The target was the bifunctional protein HldE from Gammaproteobacteria, possibly a single domain of it.

Target sequence: MKVTLPDFRRAGVLVVGDVMLDRYWYGPTSRISPEAPVPVVKVETIEERPGGAANVAMNIASLGANSRLVGLTGIDDAARALSAKLNEVNVRCDFVSVPTHPTITKLRVLSRNQQLIRLDFEEGFSNVDPQPIMERIQQALPQIGALVLSDYAKGALSKVQGMIALARAAKVPGTDRPERHRF

Starting minibinder: RRLRPGDFLIAVINEDSVFIFFVPADGDIEVFELDRDDDSASFELSLDDGETLTISYRNGELVFELTR

Predicted structure:
Amino acid sequence: MKVTLPDFRRAGVLVVGDVMLDRYWYGPTSRISPEAPVPVVKVETIEERPGGAANVAMNIASLGANSRLVGLTGIDDAARALSAKLNEVNVRCDFVSVPTHPTITKLRVLSRNQQLIRLDFEEGFSNVDPQPIMERIQQALPQIGALVLSDYAKGALSKVQGMIALARAAKVPGTDRPERHRF
Amino acid sequence: RRLRPGDFLIAVINEDSVFIFFVPADGDIEVFELDRDDDSASFELSLDDGETLTISYRNGELVFELTR
């Protein structure tokens, strides 16, 4: 007798949360600026990596799971870089584009393998309408066996309790609206 | 812990912790917590193909592993 239980590789995993782009600028420092006591970096190499919820989704895909990602981005080069990097590793992206906000980006400037400074490009998403994310979750729930909420306090998960309740209601019939169990 | 048909998993990943909600098809929801500063803690889930999914922190980083 073969017992068939959920295989998370076939059942799919939805990651919802705060997506970020980690950006790295590498180059030598050749002098101190004559206008201020700061180094000047000649940027020669740029590297980009998905961060936050996007990194979680990548890790899940690397295990062989059907990984899907929902998050908030701006309409900018960082959003395009995120999508490109994630598509390379078979993460299905379904971002909500927010024209009033930048994609969250952590830019690190490095010289000789030392980090000199980090620049954070960020407006909080906490006042952004959560309904587009909630709709994407609701549409995906029948097709997944796991929901991952990746919360870095950047605002994509302003309705975490509602998201948990939505998933619970869809996956555990009879707990919230149990016609067979109320009586 | 063993995953059965109709069970569901919810993980809430924060900057310094993970909360795992195991939602069984029948029974009470169970909650597990992993703390970034506690390398000794892990959550293990037995899969139907004989593999084990392990979720843990290692050197402050969240690690997902499949083992047999």

All structures were modelled, so every effect on binding is a prediction rather than a measurement.

In trial 1, p.Asp7Leu and p.Leu9Arg greatly reduced predicted binding relative to the starting design, the first template. Binder Asp7 had only grazed target Gly145, whereas Leu9, in the first strand, had made backbone hydrogen bonds with target Gly145 and Leu147 and packed against Ala146. The variant had no reliable pose, possibly because arginine's charge suited this nonpolar site poorly.

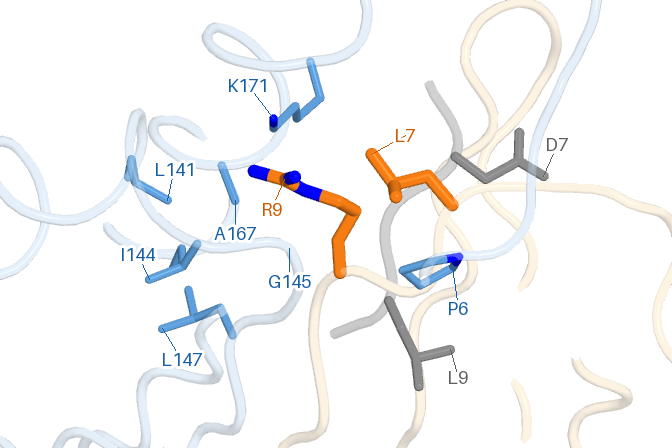
Binder p.Leu9Arg and p.Asp7Leu near target Gly145 and Leu147, with old side chains gray, new ones orange and target residues blue. Each close-up shows one of several predicted models, with close polar atoms joined by dashes; the text follows the consensus of the predictions, so the two can differ.

Trial 2 introduced p.Leu3Phe and p.Glu61Gln, and predicted binding was greatly improved. Loop residue 3 traded a faint contact with target Leu5 for one with Gly145, and Gln61 newly brushed target Asn55. Elsewhere, binder Phe64 gained packing on target Val56 and a backbone hydrogen bond to Asn59, binder Asn14 met target Asp151, and binder Ile13 left target Val56 and Val148. The mutated residues' own contacts hardly explained the gain. This variant became the template.

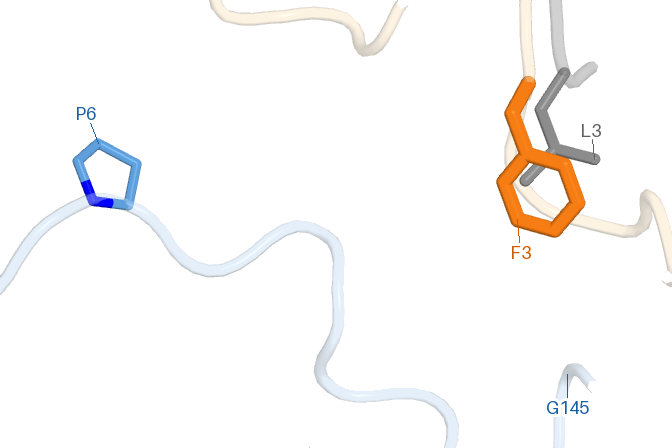
Binder p.Leu3Phe with target Pro6 and Gly145.

With p.Phe64Tyr and p.Arg68Ile in trial 3, predicted binding was sharply reduced. Binder Phe64, in the sixth strand, had rested on target Val56, Ile60 and Val148, while Arg68 had no persistent contact. No dependable pose emerged; this hydrophobic patch may have been unable to accommodate a hydroxyl.

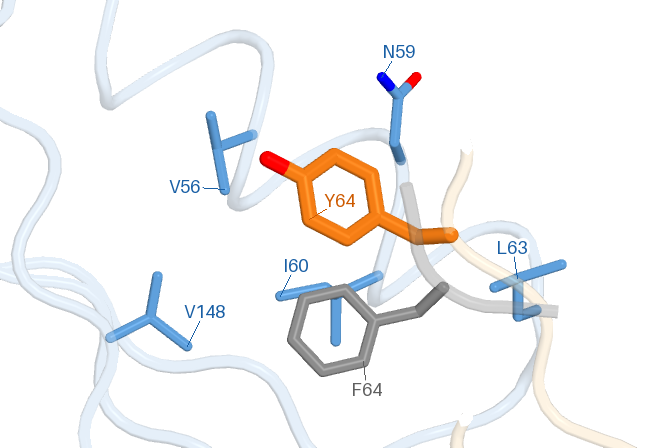
Binder p.Phe64Tyr with target Val56, Ile60 and Val148.

Trial 4 paired p.Ile13Pro with p.Glu15Pro and greatly reduced predicted binding. Binder Ile13 had hydrogen-bonded backbone to backbone with target Leu149 and Asp151, and loop residue Glu15 had skimmed target Asp151, Tyr152 and Ala153. Proline lacks an amide hydrogen, so disrupted strand pairing plausibly explained why the variant could not be placed reliably.

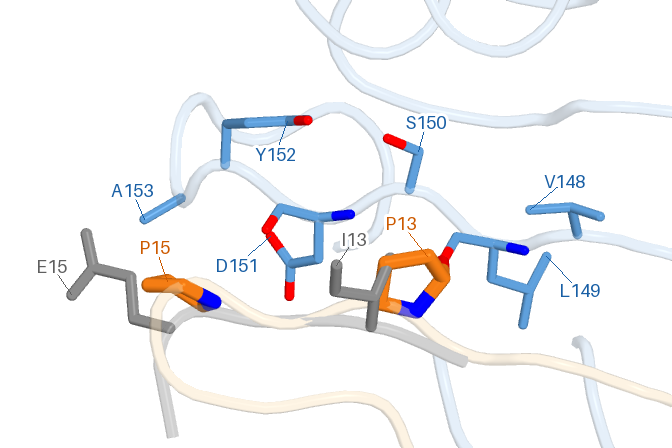
Binder p.Ile13Pro and p.Glu15Pro beside target Leu149 through Ala153.

Predicted binding was improved by p.Ile13Ala and p.Glu65Arg in trial 5. Binder Ala13 gave up packing on target Ser150 but kept both backbone partners, suggesting that the main chain mattered most here. Arg65, like the glutamate before it, only grazed target Leu63, and binder Gln61 gained packing on target Val56. Neither mutation could be credited alone, and both entered the template.

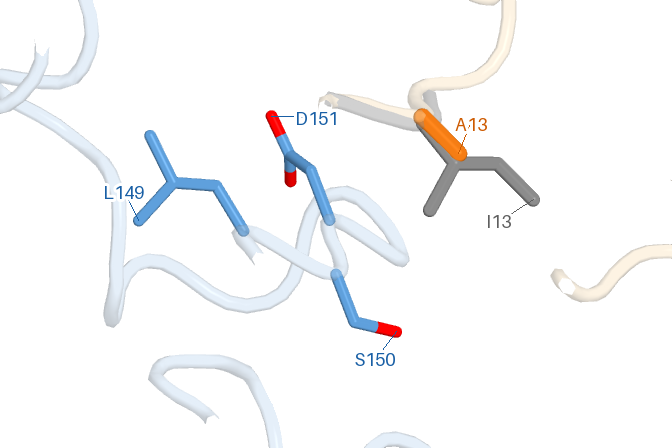
Binder p.Ile13Ala with target Leu149, Ser150 and Asp151.

In trial 6, p.Phe8Asp and p.Asp49Pro left predicted binding much reduced, with no credible pose. Binder Phe8, in the first strand, had packed against target Ile144 through Leu147 and Lys171, a largely nonpolar site where a carboxylate was probably costly. Pro49 also removed a loop charge that had formed a salt bridge with target Arg9, albeit near the like-charged target Asp7.

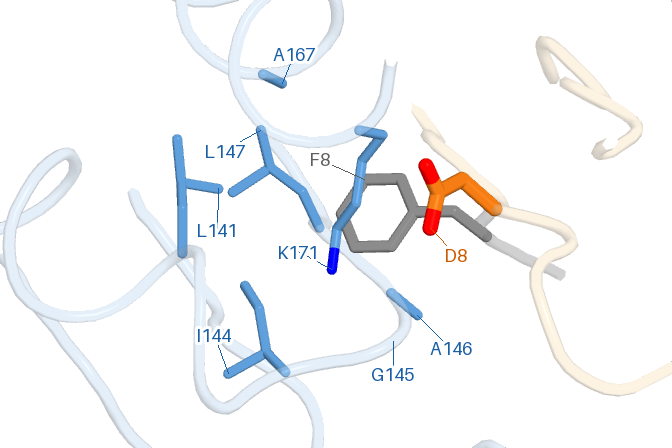
Binder p.Phe8Asp with target Ile144, Ala146, Leu147 and Lys171.

Trial 7 tested p.Ala13Pro and p.Asn14Glu, which greatly reduced predicted binding. Binder Pro13 packed on target Leu149 and Ser150 but lost the backbone hydrogen bonds. Glu14 left target Asp151, perhaps repelled, to pack on Leu157 and hydrogen-bond to its backbone. The pose shifted, taking binder Val12 and Phe21 off target Ile164, and the new contacts apparently could not replace the strand pairing.

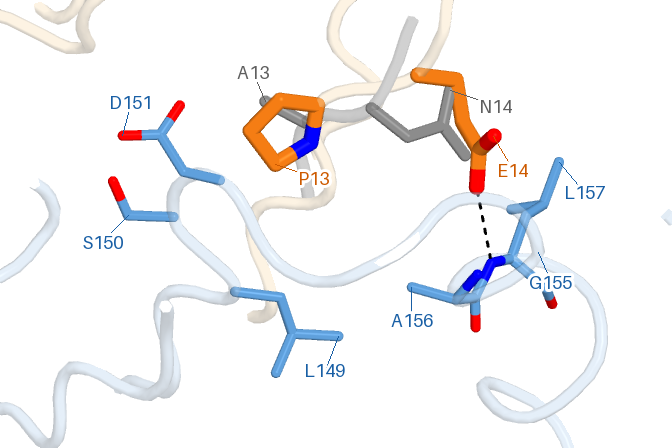
Binder p.Ala13Pro and p.Asn14Glu with target Leu149, Asp151 and Leu157.

The mutations of trial 8, p.Phe8Ala and p.Asp26Ile, strongly reduced predicted binding and left the pose uncertain. Binder loop residue Asp26 had no steady contact, making the loss of the ring the likelier cause. Alanine was presumably too small to fill the site between target Ile144 and Lys171.

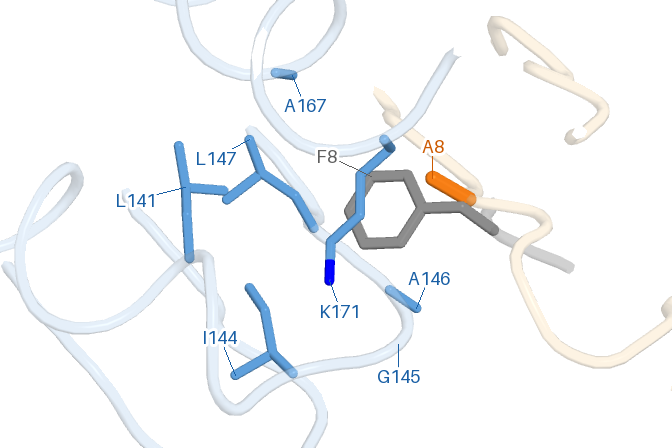
Binder p.Phe8Ala with target Ile144, Ala146, Leu147 and Lys171.

For p.Arg4Gln and p.Ile10Thr in trial 9, predicted binding was greatly reduced. Binder Arg4 had made no lasting contact, but Ile10, in the first strand, had packed on Ala167 in a target helix. No reliable pose was found, and the smaller, more polar threonine may have weakened the packing between strand and helix.

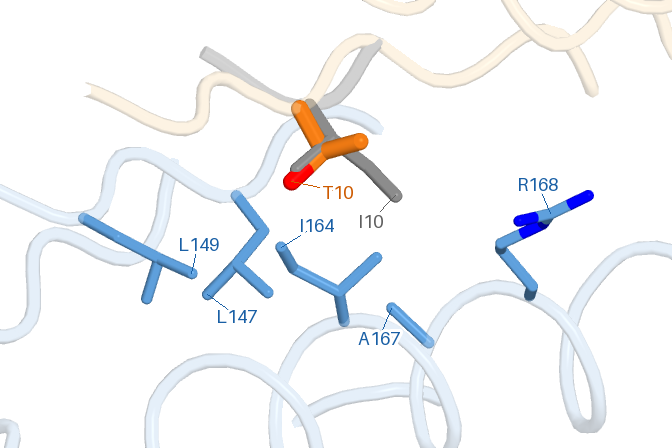
Binder p.Ile10Thr, laid onto the template's pose, with target Leu147, Ile164 and Ala167.

Trial 10 combined p.Leu9Met and p.Phe64Leu; predicted binding was heavily reduced, without a trustworthy pose. Both mutations preserved hydrophobicity, suggesting that shape also counted. Leucine may have covered target Ile60 and Val148 less well than binder Phe64 had, although flexible methionine in the strand paired with target Gly145 and Leu147 could also have contributed.

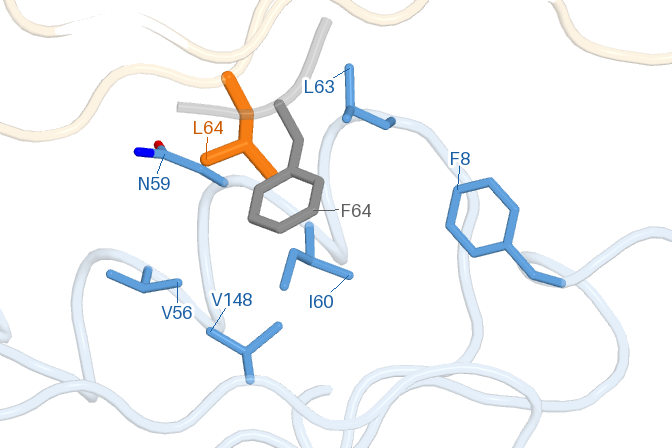
Binder p.Phe64Leu with target Val56, Ile60 and Val148.

In trial 11, p.Val23Phe and p.Ile29Glu improved predicted binding. In the binder's second strand, Val23 had scarcely reached target Lys171 and Val172, whereas Phe23 packed on Arg168 and Val172. Loop residue 29 exchanged packing on those same residues for a salt bridge with Arg168, so ring and carboxylate appeared complementary. Binder Phe8 also gained target Ala167 and binder Ile10 gained target Ile164, although binder Gln61 lost a hydrogen bond to target Asn55. The pair joined the template.

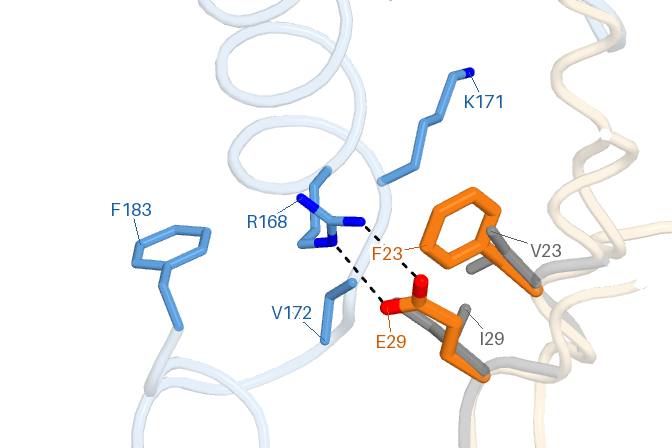
Binder p.Ile29Glu and p.Val23Phe with target Arg168, Lys171 and Val172.

Trial 12 brought p.Phe8Ile and p.Phe21Asn, and predicted binding was greatly reduced. Binder Phe8 had spanned target Leu141, Ile144, Gly145, Ala146, Ala167 and Lys171, of which Ile8 retained only Lys171. Polar Asn21 lost its predecessor's packing on target Ile164, as did binder Val12. Reduced hydrophobic coverage probably accounted for the result.

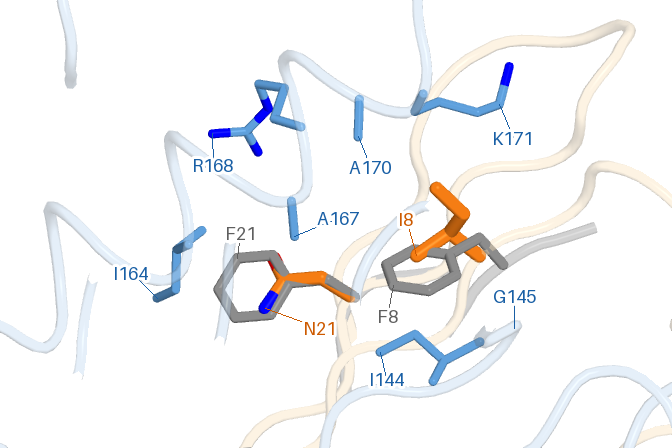
Binder p.Phe8Ile and p.Phe21Asn with target Ile144, Ile164, Ala167 and Lys171.

After p.Asp49Ser and p.Val63Ile in trial 13, predicted binding was essentially unchanged, and the template was kept. Binder Ser49 replaced the salt bridge to target Arg9 with packing on Pro6, while Ile63, like valine, only brushed target Asn59. That salt bridge therefore seemed dispensable.

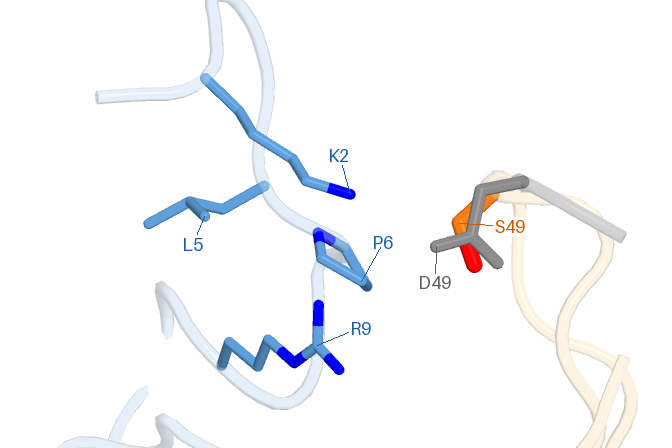
Binder p.Asp49Ser with target Pro6 and Arg9.

Trial 14, with p.Glu15Lys and p.Gln61Glu, left predicted binding about the same and the template in place. Binder Lys15 merely grazed target Asp151, forming no salt bridge. The restored Glu61 kept the packing on target Val56 and added packing and a hydrogen bond with Asn55, while binder Phe3 and Ile10 lost target Phe8 and Ala167, respectively. Gains and losses may have cancelled.

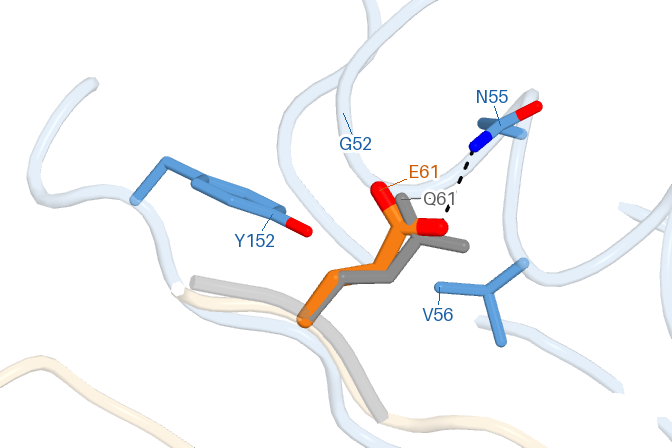
Binder p.Gln61Glu with target Asn55 and Val56.

With p.Phe3Trp and p.Leu9Phe in trial 15, predicted binding was effectively unchanged, and neither was retained. Binder Trp3 kept the packing on target Phe8 and added Asp7. Phe9 preserved the backbone hydrogen bonds and packed on target Phe8 and Ala146. Larger rings thus seemed to fit without offering an advantage.

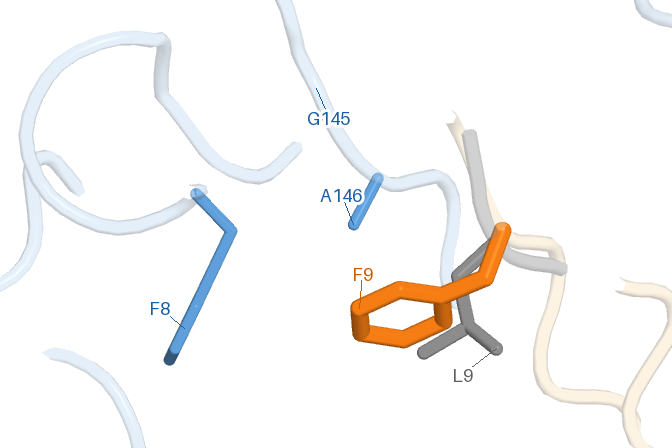
Binder p.Leu9Phe with target Phe8, Gly145 and Ala146.

The best design was the template from trial 11, carrying p.Leu3Phe, p.Ile13Ala, p.Val23Phe, p.Ile29Glu, p.Glu61Gln and p.Glu65Arg. Its modelled interface was well defined, and its predicted binding was greatly improved over the start.

Final sequence: RRFRPGDFLIAVANEDSVFIFFFPADGDEEVFELDRDDDSASFELSLDDGETLTISYRNGQLVFRLTR

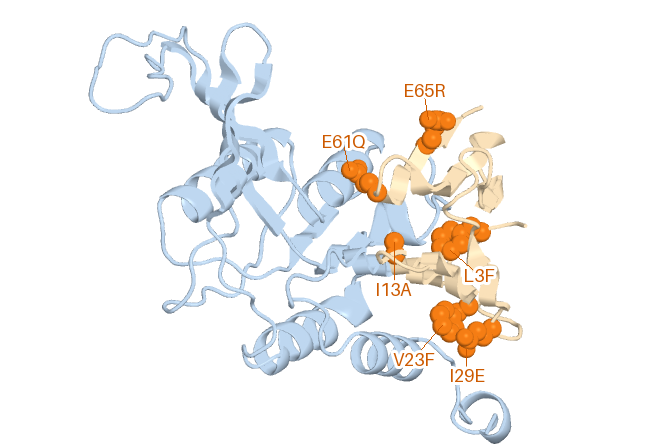
The final complex, with the target pale blue, the binder pale orange and side chains differing from the start as orange spheres.

Overall, the predictions favored a binder strand paired through residues 9, 11 and 13 with the backbone of target Gly145, Leu147, Leu149 and Asp151. Leucine or phenylalanine suited binder position 9, and alanine sufficed at 13. Around this strand they favored hydrophobic packing: binder Phe8 between target Ile144 and Lys171, Ile10, Val12 and Phe21 against target Ile164, and Phe64 on target Val56, Ile60 and Val148. Binder Phe23 with Glu29 suited target Arg168 and Val172, while binder positions 3, 15, 49, 61 and 63 tolerated some variation. Although mutations were only tested in pairs, the predictions argued against proline at binder position 13, replacing the phenylalanine at 8 or 64, arginine or methionine at 9, and polar side chains at 10 or 21.